Reading a nanobody interface with a DUF2185 protein

An aspartate on a loop of the target, a DUF2185 domain-containing protein from the Bacteroidota/Chlorobiota group, meets two tyrosines, an arginine and a lysine of the starting nanobody. Beside it lie strands bearing aromatic and aliphatic side chains. All structures and shifts in binding described here are computed, not measured.

Target sequence: MEFKFKDSKNTACFVCNHIFDKSKSVLYVTHDSDGYWQFLCGEDHHTEDDIKVISLLQAVQLDNTINDLYEMPLNVGAERKSITEKWEPFKMND

Starting nanobody, numbered sequentially and not by an antibody scheme: DVQLVESGGGLVQAGGSLRLSCAASGFTFSDYLMYWGRQAPGKGREWVSGIWPDSGTTAYASSVKGRFTISRDNAKNTLYLQMNNLKPEDTALYYCARFDIPGRGGNKKYWGQGTQVTVSS

Backbone model:
Amino acid sequence: MEFKFKDSKNTACFVCNHIFDKSKSVLYVTHDSDGYWQFLCGEDHHTEDDIKVISLLQAVQLDNTINDLYEMPLNVGAERKSITEKWEPFKMND
Amino acid sequence: DVQLVESGGGLVQAGGSLRLSCAASGFTFSDYLMYWGRQAPGKGREWVSGIWPDSGTTAYASSVKGRFTISRDNAKNTLYLQMNNLKPEDTALYYCARFDIPGRGGNKKYWGQGTQVTVSS
Repeated sequence: MEFKFKDSKNTACFVCNHIFDKSKSVLYVTHDSDGYWQFLCGEDHHTEDDIKVISLLQAVQLDNTINDLYEMPLNVGAERKSITEKWEPFKMND
Repeated sequence: DVQLVESGGGLVQAGGSLRLSCAASGFTFSDYLMYWGRQAPGKGREWVSGIWPDSGTTAYASSVKGRFTISRDNAKNTLYLQMNNLKPEDTALYYCARFDIPGRGGNKKYWGQGTQVTVSS
């Protein structure tokens, strides 16, 4: 299992249930100014009950395509329309 | 107005304990995932612990697991962090925050000013 991130393998990550259950691919990612990551399926109707906290290693094990974002700086996000599309970066407006 | 006000920090010797509080107002506290973060001098922010609205589901950074306990009192709109067996590396400004599910264009972050914890050897 390849792990490309420089962050600790134990870095906190928020994922939605669809990512946790492996029913959907990661389409929306943020690298928060607090140092945690979010890996979401991109759907709009999540609530807090739909969110799990896992390690960055576990997130990579769930969807190893997130390794492509290993250099994404703090306070930046990325999204894609599907797993076959390129990541489009955006700056978080916090 | 969303407000988060931390308290309970201070100077403590290694091995000691502190209990932090976070008073919340201006939103329905019981609906939100809440978390504690910290920032040591000259370092980036680090997520520490989170607690779900049901008060029974919690998570911890590996560096604090077994030593810190997060809790909430939804009737008092208050988040807590019990910190035991404190180490010098726990020295940081501790802040509470409300987790917001991200949307396009970003969301305003809600966190307090923080409370300083200093652990001496």

That aspartate is the target's Asp34. Each mutant is made from the current lead, initially the starting nanobody, and its changes carry forward only if it ranks better.

The first mutant has arginine in place of Asp31 in CDR1 and lysine in place of Arg104 in CDR3. It ranks better and becomes the current lead. Position 31 only grazes target Glu48 either way, while 104 trades a salt bridge to target Glu79 for faint contact with Tyr28 and Glu79. These contacts do not explain the gain.

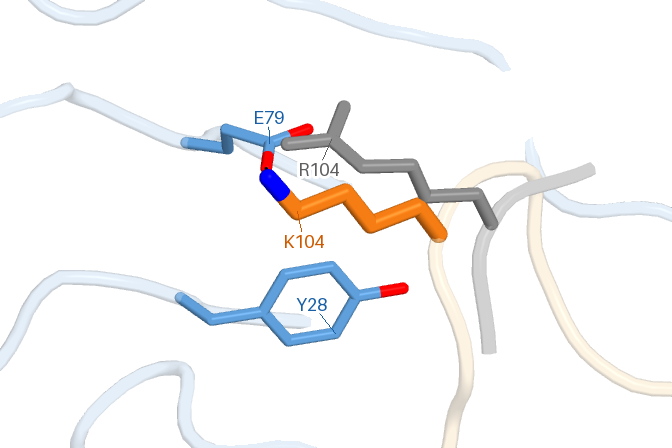
Lysine in place of Arg104 near target Tyr28 and Glu79, with the old side chain gray, the new one orange and target residues blue. These views use one predicted model apiece and draw its polar contacts as dashes; only those that persist from model to model count as bonds in the text.

With threonine in place of Trp52 in CDR2 and serine in place of Lys109 in CDR3, the nanobody is predicted to bind far worse. The tryptophan lies against target Glu48 and Val53 and hydrogen-bonds to the backbone of Glu48 and Ile51, while the lysine pairs with target Asp32 and Asp34. The mutant has no reliable pose, and either loss could contribute.

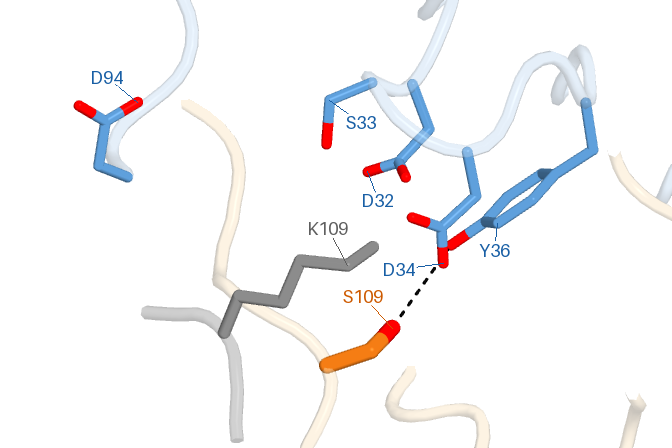
Serine in place of Lys109, near target Asp32, Asp34 and Tyr36.

Valine in place of Lys104 ranks far worse and leaves the binding mode uncertain. The lysine's light contact with target Tyr28 and Glu79 hardly accounts for this. A long, positive side chain may suit these acidic surroundings better than a short, branched, nonpolar one.

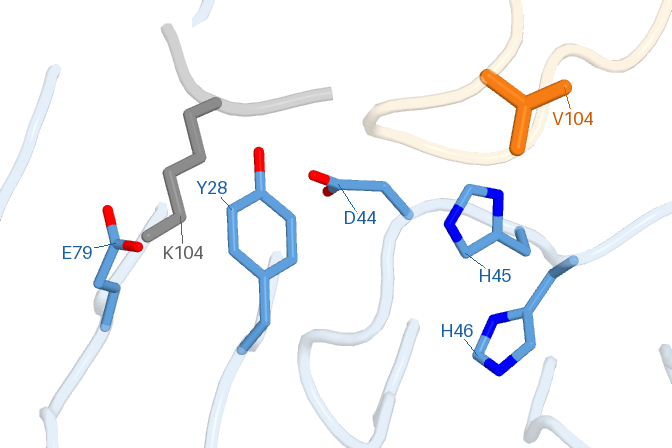
Valine in place of Lys104, laid onto the lead's pose near target Tyr28, Asp44 and Glu79.

Phenylalanine in place of Leu33 in CDR1, with arginine in place of Ile101 and serine in place of Lys109 in CDR3, is expected to make a much weaker binder. In the lead, Leu33 rests on target Glu48, and Ile101 on target His46, Thr47 and Ile51. Bulkier residues might crowd these spots as the salt bridges from 109 disappear, but no dependable structure shows it.

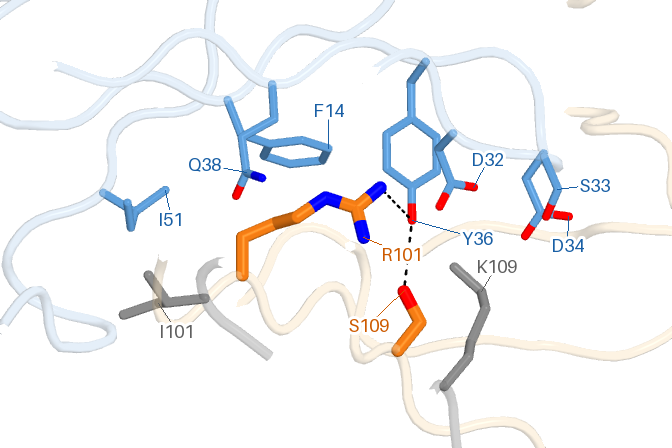
Arginine in place of Ile101 and serine in place of Lys109, with target Asp32, Asp34, Gln38 and Ile51.

Another mutant combines glutamate in place of Tyr35 in CDR1 with proline in place of Gly105 and aspartate in place of Asn107 in CDR3. It ranks far worse and cannot be placed with confidence. The lead's Tyr35 hydrogen-bonds to target Asp34 and packs against Asp34 and Tyr36. Its Gly105 backbone bonds to target Asn93, and its Asn107 brushes target Asn93 and Asp94. The new acids may be repelled by those aspartates, and proline may distort the loop.

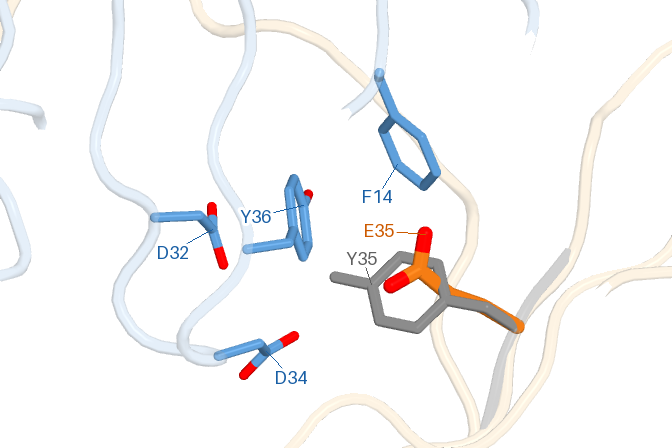
Glutamate in place of Tyr35, laid onto the lead's pose near target Asp32, Asp34 and Tyr36.

On its own, proline in place of Tyr35 is predicted to bind far worse. No trustworthy pose emerges, but proline lacks the aromatic ring and hydroxyl that tyrosine offers target Asp34 and Tyr36, and it may also disturb the nanobody's backbone.

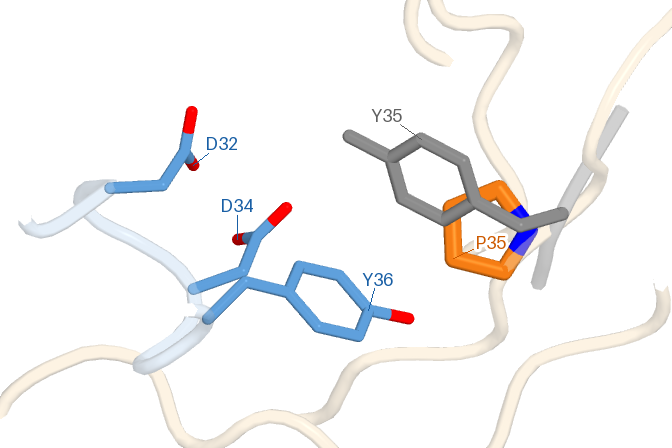
Proline in place of Tyr35, beside target Asp32, Asp34 and Tyr36.

Pairing lysine in place of Tyr35 with tyrosine in place of Phe99 in CDR3 ranks far worse, with no settled pose. Lysine could complement target Asp34 but gives up the ring's packing. The lead's Phe99 sits against target Phe14, Tyr36 and Gln38, where an added hydroxyl might not fit. The two effects cannot be separated.

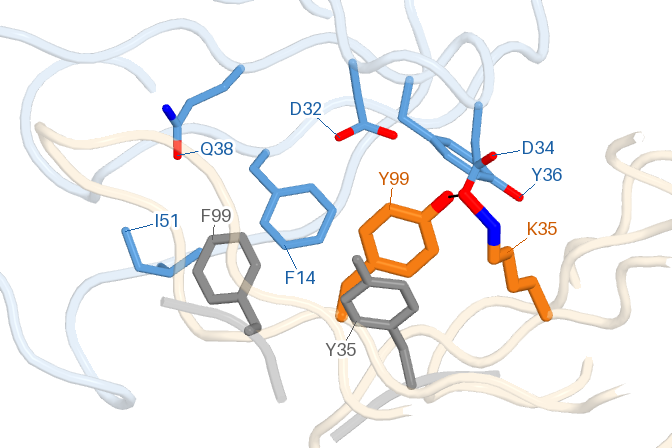
Tyrosine in place of Phe99 and lysine in place of Tyr35, with target Phe14, Asp34, Tyr36 and Gln38.

Within CDR3, glycine in place of Pro102, arginine in place of Lys104 and serine in place of Lys109 are together predicted to bind better, and all three carry forward. Proline's packing against target Tyr28, Gln38 and Leu40 gives way to glycine backbone hydrogen bonds with Tyr28 and Gln38. The binder's Arg104 and Asp100 gain backbone hydrogen bonds to target Asn93 and Gln38 respectively, and its Tyr35 bonds to target Tyr36. A more flexible loop may settle closer, offsetting the salt bridges lost at 109, though no single change can be credited.

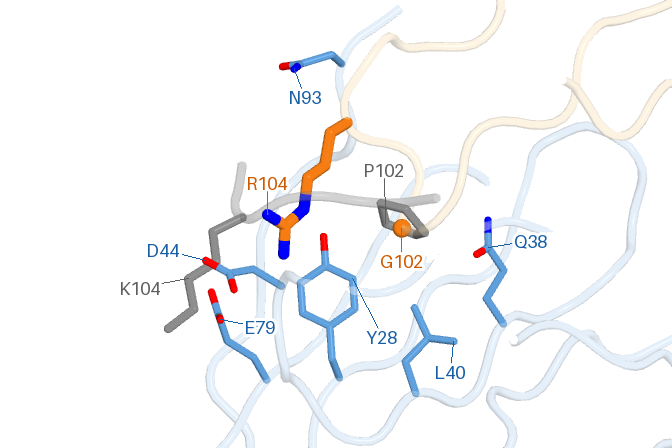
Glycine in place of Pro102 and arginine in place of Lys104, with target Tyr28, Gln38, Leu40 and Asn93.

Leucine in place of both Phe99 and Asn107 ranks far worse, and its pose is unresolved. At 99, leucine probably covers target Phe14, Tyr36 and Gln38 less fully than a ring. At 107, it puts a nonpolar group where asparagine skims the target's polar Ser33, Asn93 and Asp94.

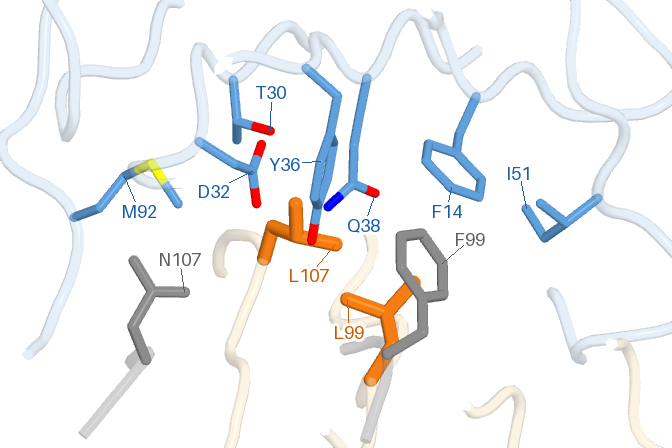
Leucine in place of Asn107 and Phe99, laid onto the lead's pose near target Phe14, Tyr36, Gln38 and Met92.

A much weaker binder is expected from aspartate in place of Leu33. The leucine contacts target Phe14 and Glu48, so a carboxylate would face a nonpolar ring and a like charge. That mismatch is a likely cause, although the mutant yields no firm structure.

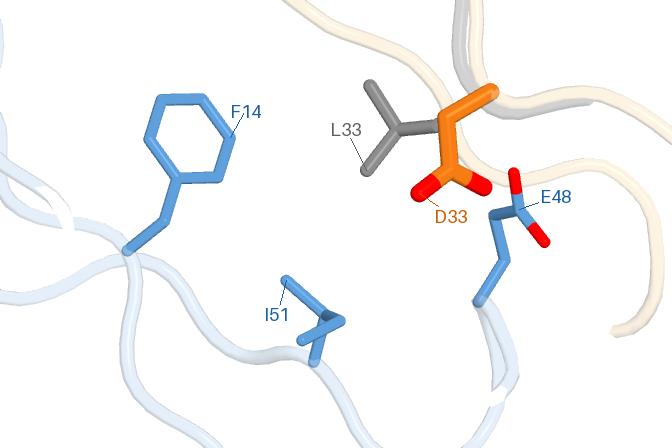
Aspartate in place of Leu33, laid onto the lead's pose near target Phe14, Glu48 and Ile51.

Phenylalanine in place of Tyr32 in CDR1, with arginine in place of Trp52 and leucine in place of Pro53 in CDR2, ranks far worse. Positions 32 and 53 touch target Glu48 much as before. Arginine keeps the hydrogen bond to target Ile51's backbone, but exchanges tryptophan's broad packing on Glu48, Ile51, Lys52 and Val53 for contact with Asp49, and brings its positive charge near Lys52. This points to position 52 without isolating it.

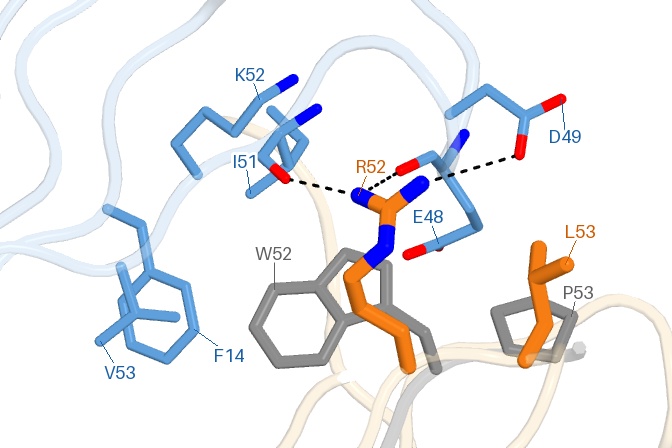
Arginine in place of Trp52 and leucine in place of Pro53, with target Glu48, Asp49, Ile51, Lys52 and Val53.

With serine in place of Ile101, predicted binding is far worse and no convincing pose remains. Isoleucine nestles against target Thr47, Glu48 and Ile51, a space that a small polar side chain probably cannot fill.

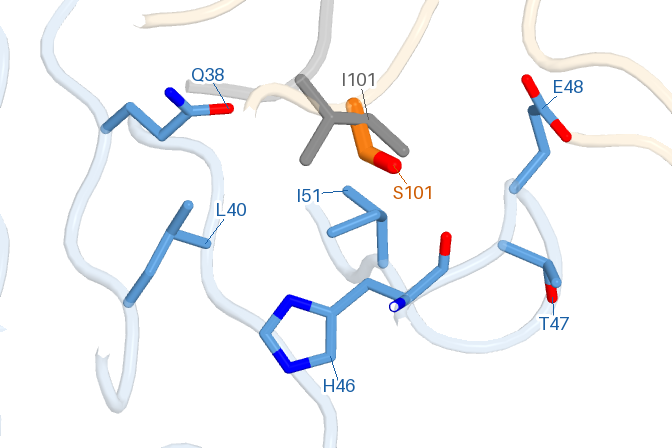
Serine in place of Ile101, near target Thr47, Glu48 and Ile51.

Asparagine in place of Tyr32 ranks better and joins the current lead. Both residues make only glancing contact with target Glu48. Elsewhere, the binder's framework Arg45 gains a hydrogen bond to target Ser33, while its Tyr35 loses the bond to target Tyr36 and its Trp111 stops packing on target Asp34. The contacts offer no clear reason for the improvement.

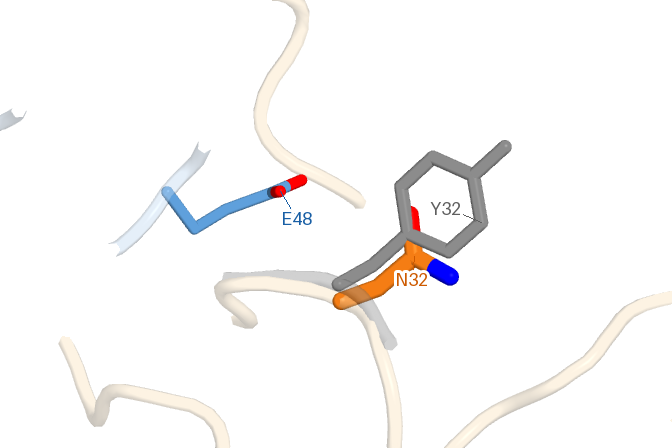
Asparagine in place of Tyr32, near target Glu48.

A mutant with glycine in place of Ala59 in CDR2 and tyrosine in place of Gly102 is expected to be a far weaker binder. It removes a methyl group resting on target Val53 and adds a large ring where the loop backbone bonds to target Tyr28 and Gln38. Crowding there is plausible, but the pose is too uncertain to tell.

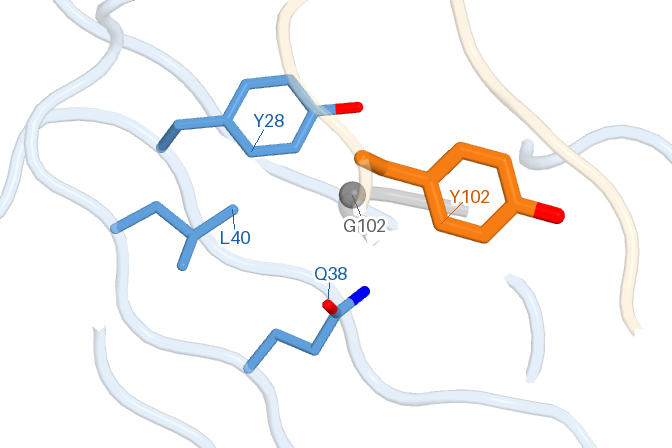
Tyrosine in place of Gly102, near target Tyr28, Gln38 and Leu40.

Lysine in place of Arg104 ranks about the same, so the current lead keeps arginine. A hydrogen bond to target Tyr28 is replaced by packing on that residue and a salt bridge to target Asp44, apparently an even trade.

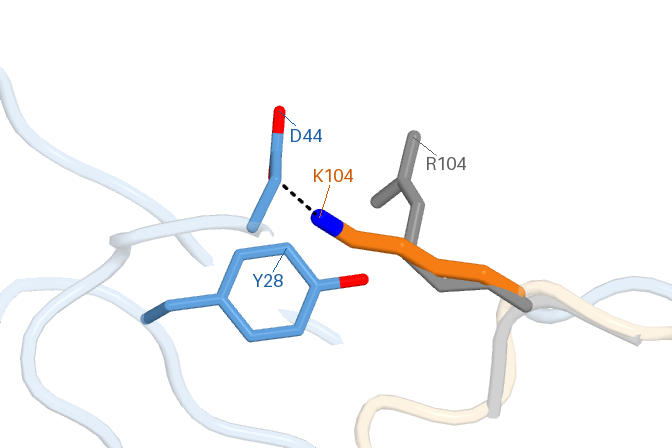
Lysine in place of Arg104, beside target Tyr28 and Asp44.

Putting arginine in place of both Ile101 and Gly103 is predicted to make binding far worse, and no credible pose results. The isoleucine fits against target Thr47, Glu48 and Ile51, while the glycine lies just within reach of target Gln38 and Met92. Two long, charged side chains may be more than this stretch of CDR3 can accommodate.

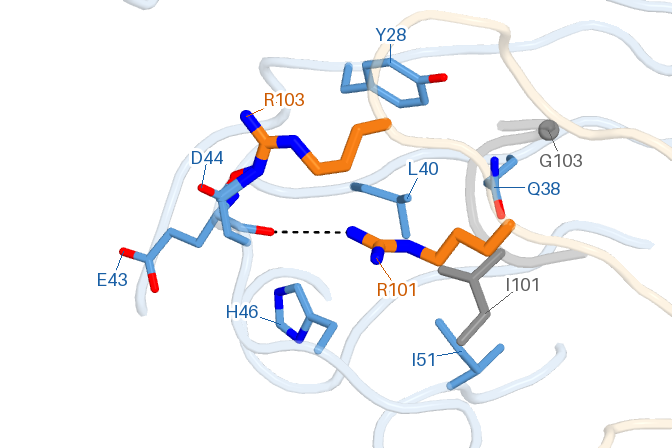
Arginine in place of Ile101 and Gly103, with target Tyr28, Gln38, Asp44 and Ile51.

Lysine in place of Arg104 together with lysine in place of Ser109 ranks better, and both are kept. The binder's Lys104 again meets target Tyr28 and Asp44. Where serine scarcely reaches target Asp34, Lys109 forms a salt bridge with target Asp32 and a hydrogen bond with Tyr36. The binder's Tyr35 and Tyr110 gain hydrogen bonds to target Tyr36 and Asp34 respectively, although its Arg45 loses polar contacts with target Ser33 and Asp34. Because the change at 104 is neutral alone, Lys109 probably supplies the gain.

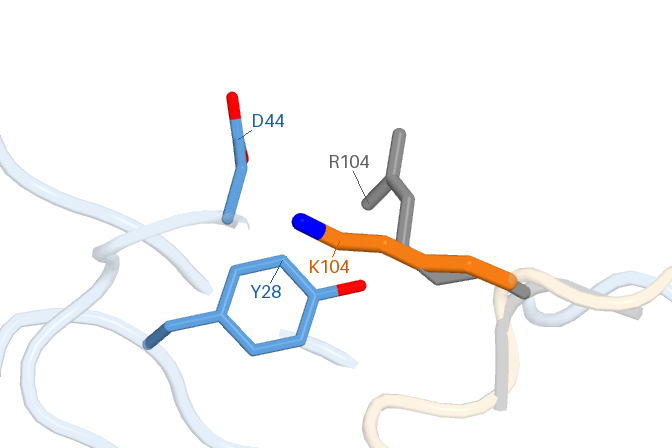
Lysine in place of Arg104, with target Tyr28 and Asp44.

Glutamine in place of Phe99 is expected to give a much weaker binder. It still touches target Phe14 and Tyr36, and even hydrogen-bonds to the latter, but loses the packing on target Gln38 and Ile51. The binder's Tyr35 and Tyr110 also lose the bonds just gained, while its Arg45 recovers its own. New polar contacts seem a poor substitute for a well-fitted ring.

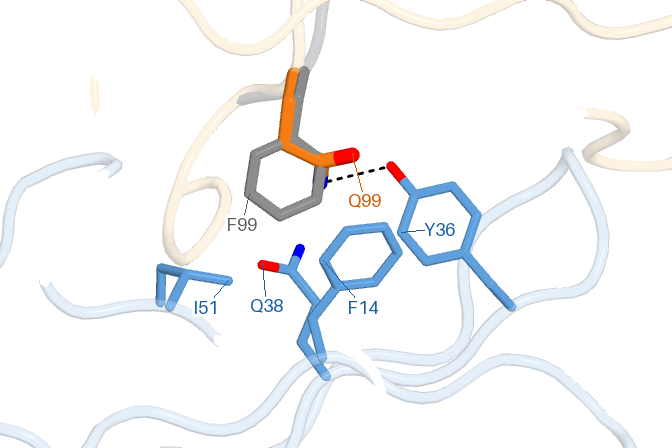
Glutamine in place of Phe99, among target Phe14, Tyr36, Gln38 and Ile51.

The best design overall is the lead with lysine at both 104 and 109. It differs from the start by Arg31, Asn32, Gly102 and Lys104, ranks far better, and has a confidently predicted interface.

Final sequence: DVQLVESGGGLVQAGGSLRLSCAASGFTFSRNLMYWGRQAPGKGREWVSGIWPDSGTTAYASSVKGRFTISRDNAKNTLYLQMNNLKPEDTALYYCARFDIGGKGGNKKYWGQGTQVTVSS

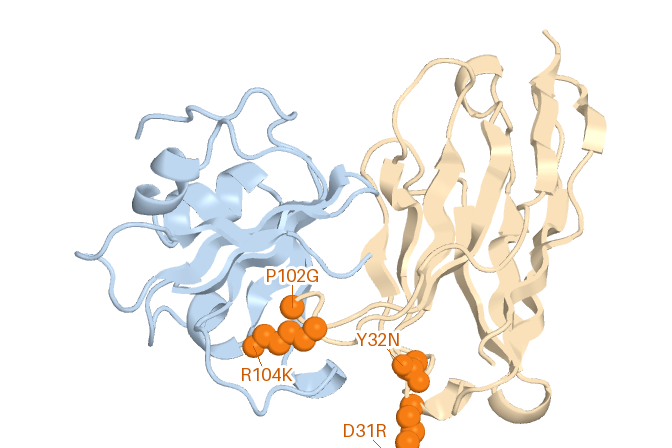
The final complex, with the target pale blue, the binder pale orange and side chains that differ from the start as orange spheres.

Against this target, the predictions favor aromatic and aliphatic side chains over the surface formed by its Phe14, Tyr36, Ile51 and Val53. The binder supplies Leu33, Tyr35, Trp52, Phe99 and Ile101, along with the untested framework Trp47. Around the target's Asp32 and Asp34, the favored arrangement uses hydrogen bonds from binder Tyr35, Tyr95 and Tyr110, plus a lysine at 109 that appears helpful but not essential. In CDR3, the best designs have glycine at 102, its backbone bonded to target Tyr28 and Gln38, and lysine or arginine at 104. Arg31 and Asn32 belong to the best design but make little contact.

The predictions argue against an acid at binder position 33, proline at 35, glutamine at 99, serine at 101 and valine at 104. Less directly, combined changes warn against replacing Trp52, putting a charge at 35, or adding bulk from 101 to 103.